User: A tryptophan sits in a loop near the tail of this Ruegeria integrase, beside a helical surface with both greasy and charged side chains. What suits an antibody Fv at this site?

Target: MTEHHETSAHYKRVLFTLGRYRVAVCKDDLQWLFQQRVTVRTCAGARWRNLGYCTTRNALLRFQHRFLGVSSPELAALPDTFKAGGWN

Starting Fv: VH: EVQLVESGGDLVKPGGSLKLSCAASGFTFSSYDMSWVRQTPDKRLEWVATIWYFENYKYYPDSVKGRFTISRDNAKNTLYLQMSSLKSEDSAMYYCARNDRPYPFSFAYWGQGTLVTVSA VL: DIVMTQSPSSLTVTAGEKVTMSCTSSQSLFFSYRGKNFLTWYQQKPGQPPKVLIYWASTRYSGVPDRFTGSGSGTDFTLTISSVQAEDLAVYYCQNFKSWAFTFGGGTKLELK

Folding the sequences together gives this model.
Amino acid sequence: MTEHHETSAHYKRVLFTLGRYRVAVCKDDLQWLFQQRVTVRTCAGARWRNLGYCTTRNALLRFQHRFLGVSSPELAALPDTFKAGGWN
Amino acid sequence: EVQLVESGGDLVKPGGSLKLSCAASGFTFSSYDMSWVRQTPDKRLEWVATIWYFENYKYYPDSVKGRFTISRDNAKNTLYLQMSSLKSEDSAMYYCARNDRPYPFSFAYWGQGTLVTVSA
Amino acid sequence: DIVMTQSPSSLTVTAGEKVTMSCTSSQSLFFSYRGKNFLTWYQQKPGQPPKVLIYWASTRYSGVPDRFTGSGSGTDFTLTISSVQAEDLAVYYCQNFKSWAFTFGGGTKLELK
Repeated sequence: MTEHHETSAHYKRVLFTLGRYRVAVCKDDLQWLFQQRVTVRTCAGARWRNLGYCTTRNALLRFQHRFLGVSSPELAALPDTFKAGGWN
Repeated sequence: EVQLVESGGDLVKPGGSLKLSCAASGFTFSSYDMSWVRQTPDKRLEWVATIWYFENYKYYPDSVKGRFTISRDNAKNTLYLQMSSLKSEDSAMYYCARNDRPYPFSFAYWGQGTLVTVSA
Repeated sequence: DIVMTQSPSSLTVTAGEKVTMSCTSSQSLFFSYRGKNFLTWYQQKPGQPPKVLIYWASTRYSGVPDRFTGSGSGTDFTLTISSVQAEDLAVYYCQNFKSWAFTFGGGTKLELK
């Protein structure tokens, strides 16, 4: 039962997903996570690997461009810096 | 007070080139994403290009991709749109716009526009 | 791309009347992170550039009078002017920003009798 782990396929605090990448809020509500889906052969379920830990939108944008070559509109909707309670 | 003043609009023939400028004042230009939005003669609004202040990332719709280039000069507080391979469909009033980030990626401040006419 | 459809294309009303206009998107504009919709309303008065009225489908921009109300969610959105005034003569546009196409509706022209 690992749905509360930030690397779980069932982690709930996911802001959005783009292909094999996603942005999530860390379990302690302190920062954004830029994550990559990792599919292991013969193992049950996919997991997510943390590629970056970001307190600014610009850091997320750099990761998104580095790994995807494009940006997402959901990034435009984020505040410039991480704020606790970002679901307001 | 935020001010955006476009210039460089002209009458050009199809296949021609034109460079638009937008002089910005009243805010810290280097800290804002900037866009071009056009209004065609039938009053439809179309997004044309955005340049992100961070790393100067650039975005375009398919209708202008490969033909238009957005750029900025932060030392001169100026936004540019280099247009090439112009078509009659590109005839429009071209507005410079500042994106307002506390609100989702919308065009919060607009200039008065500069007119581009493409005709044979 | 997300297609934005506005209706009606024009309205003629008497000052003081309530006006309602519609904006429909071909895909849901809902953003679960904010619990809000990627929809902006603009007002363009004759001879002027557009200006923002409402973000997130229902949040008024600073300085916008209370008579302007945005509502709706998902694919169906409404702009309401509770008591139209002479200065409200304009074309009203909706715009999605969920797609990088940033597509606009065709506009609703408001005229006063």

Reply: All structures and binding effects here are computed estimates, untested by experiment. H: and L: mark the heavy and light chains, each numbered sequentially, and target residues have no prefix. Initially, CDR-H2 lies along the N58–H65 helix, CDR-H3 reaches A76 and D80, and the light chain covers much of S71–L78. Each design builds on the template, the best design so far.

User: H:Y103 has no steady contact, and L:K98 grazes P73. Does H:Y103H/L:K98R tend to improve or spoil binding?

Reply: It is predicted to do neither, so the template stays. H:H103 remains uninvolved, while L:R98 forms a salt bridge with E74 that apparently adds little.

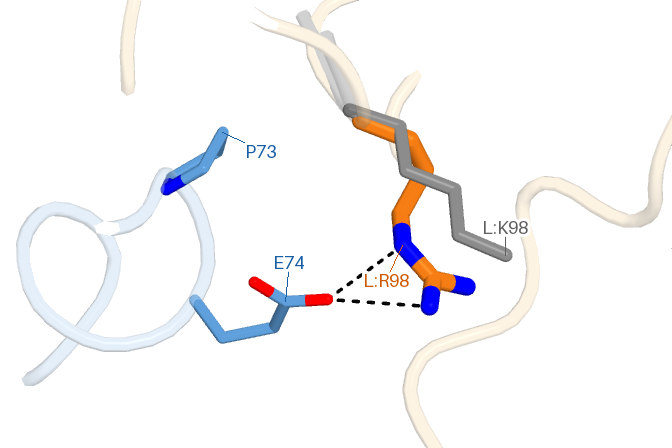
L:K98R beside P73 and E74, with the old side chain gray, the new one orange and target residues blue. The close-ups each come from a single predicted structure, whose polar contacts are dashed; the discussion ignores those that don't recur across predictions.

User: H:Y57 rests against L61 and H65, and L:F38 against E74 and A77. With H:Y57L/L:F38W, does the binder become less sticky?

Reply: Yes, far less in the prediction, with no reliable pose. Tryptophan may crowd the helix, but either substitution could be responsible.

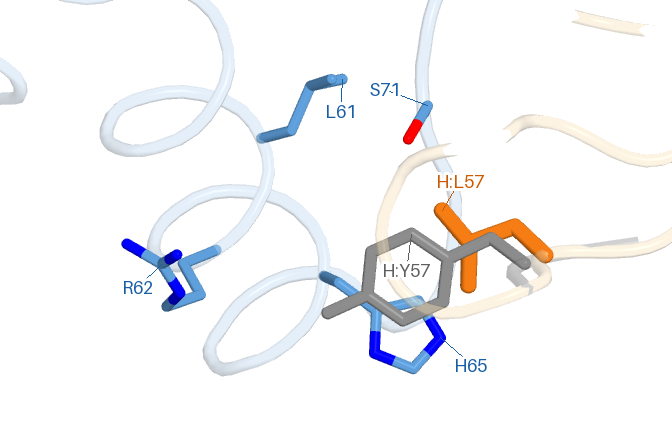
H:Y57L with L61, R62, H65 and S71.

User: H:F54 covers N58, L61 and R62, and H:F105 meets A76. L:R34 brushes G86 and N88, and L:S99 brushes P73. How does H:F54Q/H:F105L/L:R34S/L:S99G affect the favourability of binding?

Reply: Computed favourability drops sharply, and the placement is uncertain. Removing aromatic packing is a plausible cause.

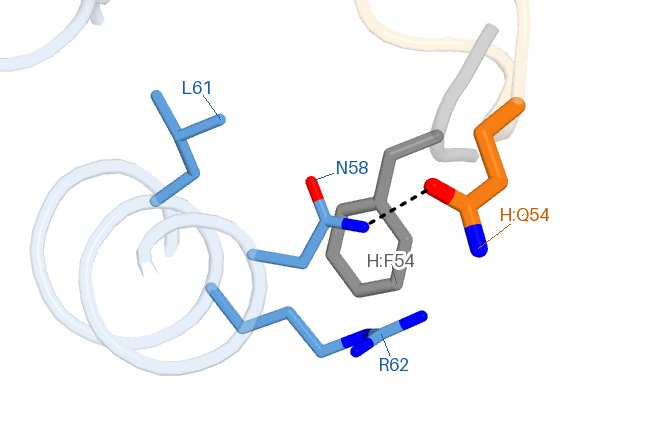
H:F54Q with N58, L61 and R62.

User: H:F54M/L:F31L/L:F97I/L:S99T also alters H:F54 and L:S99, plus L:F31, on E74 and A77, and L:F97, which skims P73. Would dropping it mean missing a better binder?

Reply: No, predicted binding declines steeply, leaving no trustworthy pose. The replacements for the rings are all hydrophobic, so shape may matter as well as greasiness.

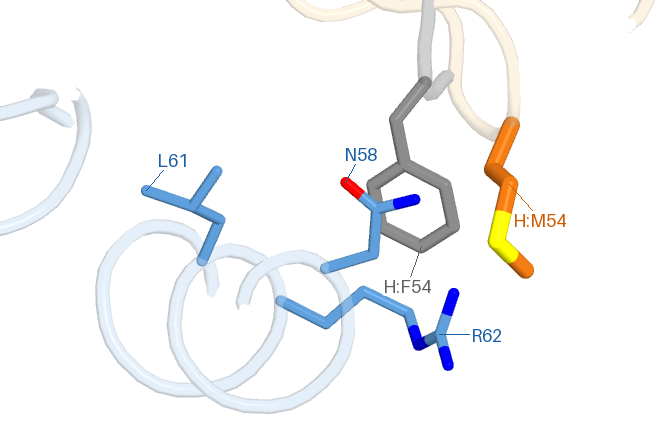
H:F54M with N58, L61 and R62.

User: L:R34 only brushes G86 and N88, as L:K98 does P73. Say whether L:R34L/L:K98R hurts or helps.

Reply: It helps predicted binding and becomes the template. L:L34 packs against A77, and L:R98 pairs with E74. Nearby, L:Y33 gains V25 and hydrogen bonds to W32 and the W87 backbone, though H:Y59 loses H65. Since L:K98R brings no gain in its earlier pairing, leucine is the likelier contributor, perhaps by settling CDR-L1 against a nonpolar patch.

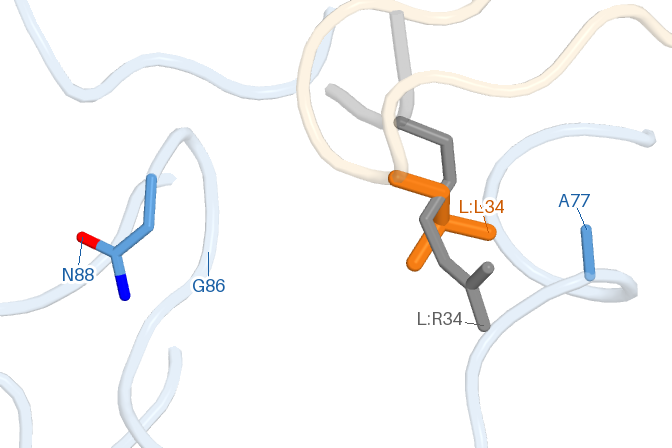
L:R34L with A77, G86 and N88.

User: L:Y33 now nestles among L15, V25, L78, G86 and W87, with L:L34 on A77. True or false: L:Y33E/L:L34V strengthens binding.

Reply: False; modelled binding gets far weaker, with no dependable pose. A charged glutamate probably suits that largely hydrophobic pocket poorly.

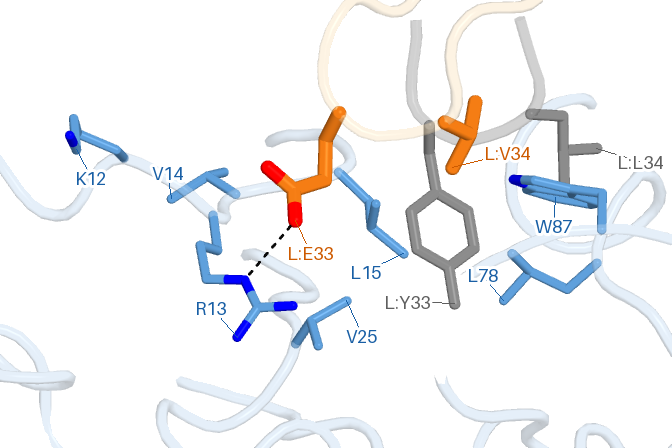
L:Y33E/L:L34V with L15, V25, L78 and W87.

User: L:Y33 fills that pocket, while L:F97 hardly reaches P73. Does L:Y33I/L:F97W tend to improve or spoil binding?

Reply: It is expected to spoil it. L:I33 keeps only L15, and L:W97 stays marginal. Isoleucine is greasy but lacks tyrosine's reach and hydroxyl, which may explain the loss.

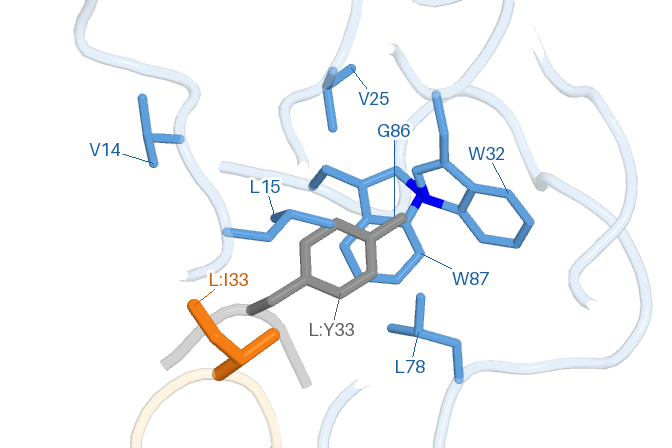
L:Y33I with L15, V25, W32, L78 and W87.

User: L:F31 lies on E74 and L78, and L:Y33 bonds to W32 and W87. With L:F31Q/L:Y33F, does the binder become less sticky?

Reply: Yes, by prediction. L:Q31 hydrogen-bonds to E74, but L:F33 loses those bonds and lies against L15, F16 and E74. The hydroxyl may hold the ring in place, although L:F31Q could share the blame.

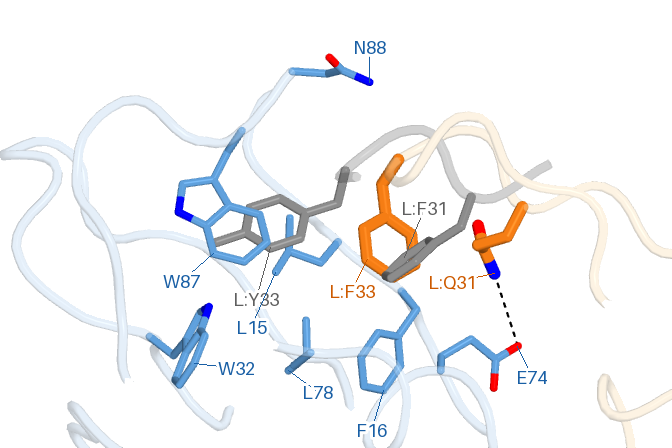
L:F31Q/L:Y33F with L15, F16, W32, E74 and W87.

User: H:W52 contacts L61 and A76, and H:Y57 contacts L61 and H65. How does H:W52E/H:Y57V affect the favourability of binding?

Reply: It goes up in the model, and both substitutions join the template. H:E52 and the unchanged H:E55 hydrogen-bond to H65, while H:V57 packs against it. Smaller side chains may let polar partners reach this histidine.

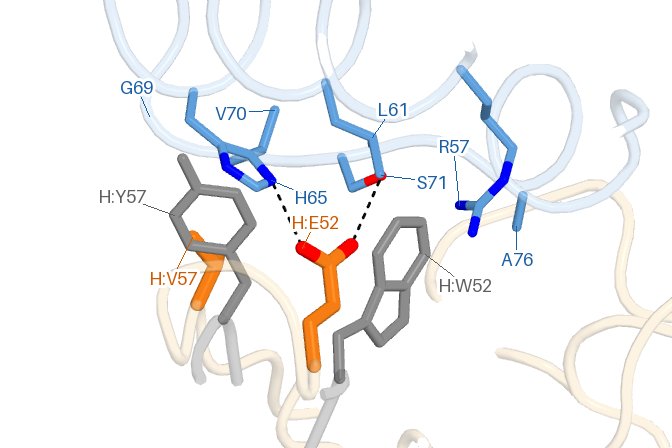
H:W52E/H:Y57V with R57, L61, H65 and A76.

User: H:R101 lies against the like-charged R57, pairs with D80 and bonds to the A76 and L78 backbone. L:F31 touches E74, L:S32 grazes W87, and L:Y33 occupies its pocket. Would skipping H:R101K/L:F31W/L:S32A/L:Y33R mean missing a better binder?

Reply: No, predicted binding falls a long way. L:W31 gains contacts, but L:A32 has none, L:R33 keeps only L15, and H:K101 is merely left near R57's positive charge. Losing both the pocket and the arginine's bonds probably outweighs the gain.

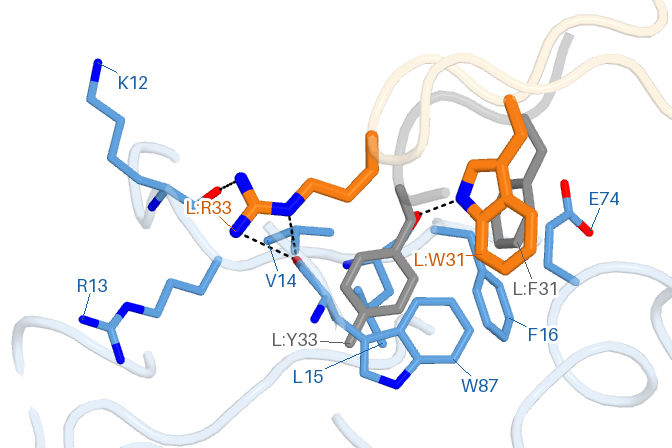
L:F31W/L:Y33R with L15, F16, E74 and W87, the old binder laid onto the new pose.

User: H:R101Y/L:Y33S replaces the same D80 partner and pocket tyrosine. Say whether it hurts or helps.

Reply: It hurts predicted binding badly, and no clear pose emerges. Presumably tyrosine cannot replace the charge pair, and serine cannot fill the pocket.

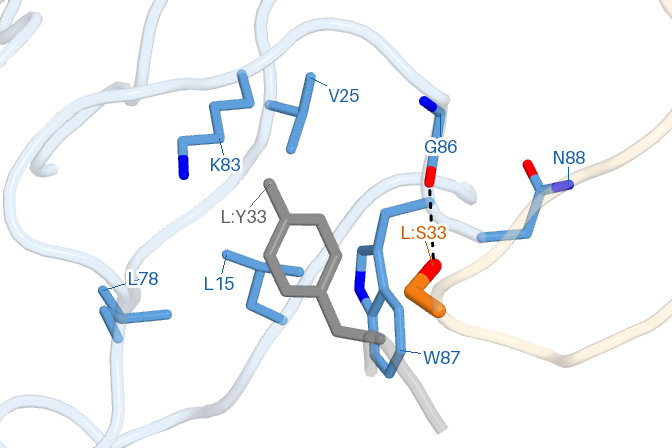
L:Y33S with L15, V25, L78 and W87.

User: H:Y103 still lacks a steady partner, and L:W100 leans on S71. True or false: H:Y103H/L:W100Y strengthens binding.

Reply: False; computed binding is essentially unchanged, so the template stays. L:Y100 bonds to the S71 backbone and lies along S71–P73, suggesting that either ring serves.

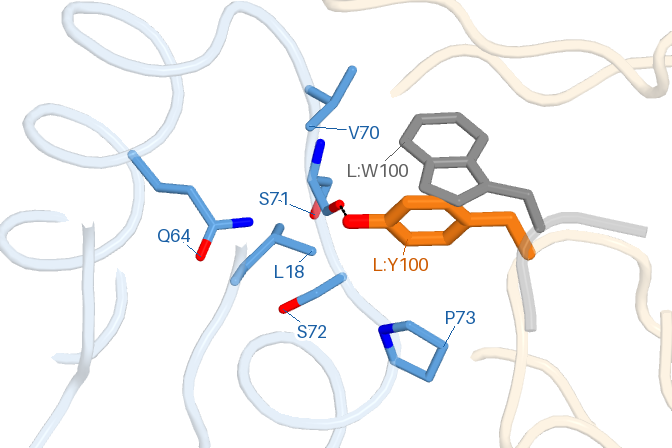
L:W100Y with S71, S72 and P73.

User: H:P104 touches A76 and A77, L:F97 skims P73, and H:Y103 and L:G35 make no steady contact. Does H:Y103H/H:P104T/L:G35N/L:F97M tend to improve or spoil binding?

Reply: It is predicted to improve it, making this the template. L:M97 only grazes P73 and the other new residues hold no contact, so direct interactions don't explain the gain. Elsewhere, H:E52 trades H65 for a salt bridge with R57, H:P102 meets P79, and H:F105 gains A77. The loops may resettle, but no single substitution can be credited.

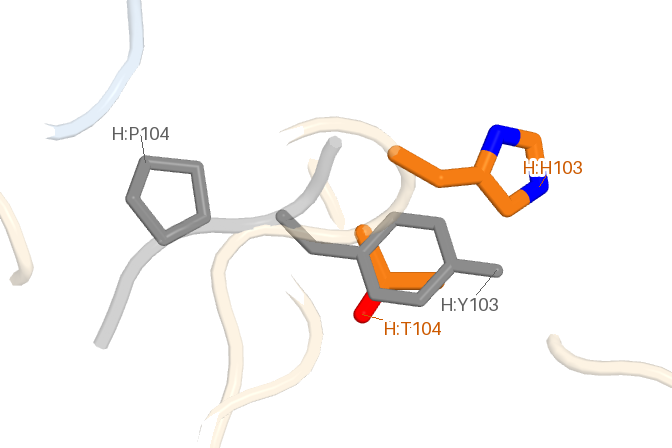
H:Y103H/H:P104T, the old binder laid onto the new pose, with no target residue near enough to draw.

User: H:Y53 hydrogen-bonds to N58, and L:F38 covers P73, E74 and A77. With H:Y53L/L:F38I, does the binder become less sticky?

Reply: Yes, much less in the model, which yields no convincing pose. Leucine's side chain cannot hydrogen-bond, and isoleucine may cover the helix poorly.

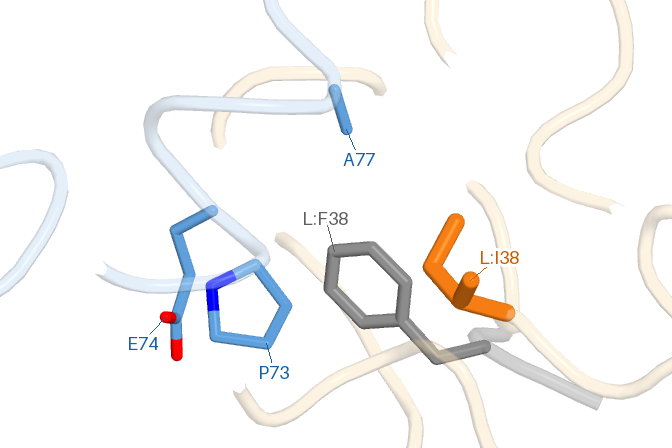
L:F38I with P73, E74 and A77, the variant laid onto the earlier design's pose.

User: H:Y59 touches and hydrogen-bonds to S71, and L:Y33 remains in its pocket. How does H:Y59H/L:Y33R affect the favourability of binding?

Reply: Predicted favourability goes down greatly. H:H59 scarcely reaches S71, and L:R33 bonds to the V14 backbone but keeps only L15 from the pocket. Again, a charged side chain seems a poor substitute there.

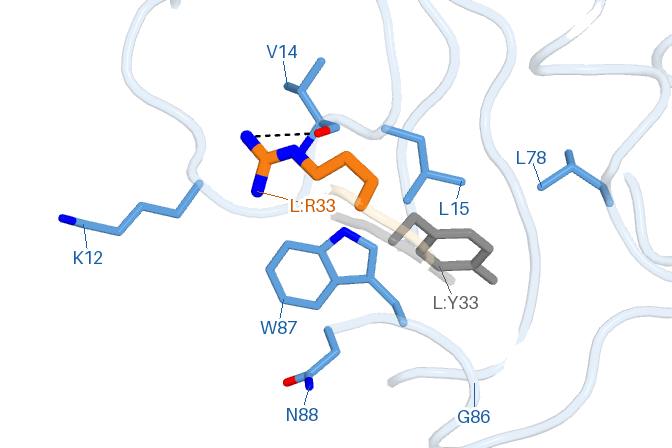
L:Y33R with V14, L15, L78 and W87.

User: H:Y59 holds S71, H:R101 pairs with D80, H:P102 meets P79, and L:F31 touches L15 and E74. Would dropping H:Y59H/H:R101Y/H:P102F/L:F31Y mean missing a better binder?

Reply: No, expected binding is far weaker. The new rings all find partners: H:H59 on V70, H:Y101 on A76, H:F102 on L78 and P79, and L:Y31 on F16 and E74. That packing apparently cannot repay the lost salt bridges to D80 and, from H:E52, to R57.

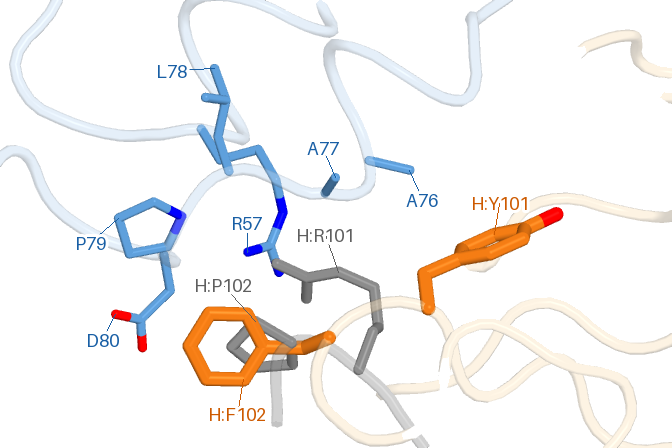
H:R101Y/H:P102F with R57, A76, L78, P79 and D80.

User: H:Y53 bonds to N58, and H:Y59 to S71. Say whether H:Y53Q/H:Y59L hurts or helps.

Reply: It hurts modelled binding severely. H:Q53 finds no steady partner, H:L59 meets V70, and the salt bridges to R57 and R62 disappear. These tyrosines may help position the whole of CDR-H2.

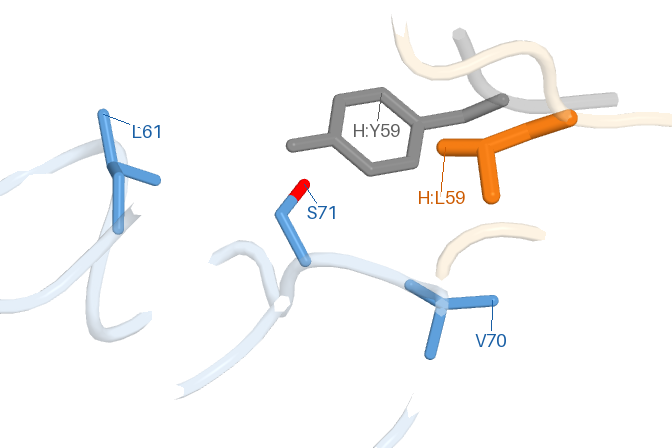
H:Y59L with L61, V70 and S71.

User: Which design comes out best overall?

Reply: The one carrying H:W52E/H:Y57V/H:Y103H/H:P104T/L:R34L/L:G35N/L:F97M/L:K98R. It has a confidently modelled interface and is predicted to bind far better than the start.

Final Fv: VH: EVQLVESGGDLVKPGGSLKLSCAASGFTFSSYDMSWVRQTPDKRLEWVATIEYFENVKYYPDSVKGRFTISRDNAKNTLYLQMSSLKSEDSAMYYCARNDRPHTFSFAYWGQGTLVTVSA VL: DIVMTQSPSSLTVTAGEKVTMSCTSSQSLFFSYLNKNFLTWYQQKPGQPPKVLIYWASTRYSGVPDRFTGSGSGTDFTLTISSVQAEDLAVYYCQNMRSWAFTFGGGTKLELK

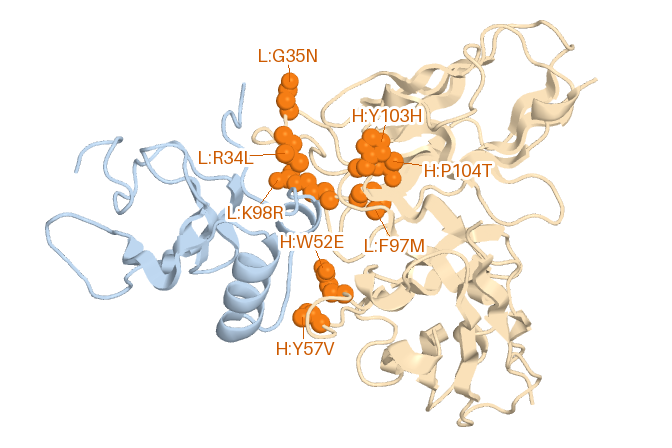
The final complex, with the target pale blue, the binder pale orange and side chains that differ from the start as orange spheres.

User: What does this target want from a binder?

Reply: The predictions favour tyrosine at L:33, packed among L15, V25, L78 and W87 and hydrogen-bonded to W32. Around it, they favour leucine at L:34 against A77, and aromatic rings at L:31, L:38, L:100 and H:105 along S71–A77.

On the polar side, they favour matched charges: H:R101 with D80, H:E52 with R57, and H:E55 with R62. Tyrosines at H:53 and H:59 supply hydrogen bonds, while H:F54 and a compact H:V57 cover L61.

They disfavour charged, short or hydroxyl-free residues at L:33, replacing H:R101, and stripping those rings, even when new contacts appear elsewhere. Because every design changes several residues together, each single-position preference remains an inference.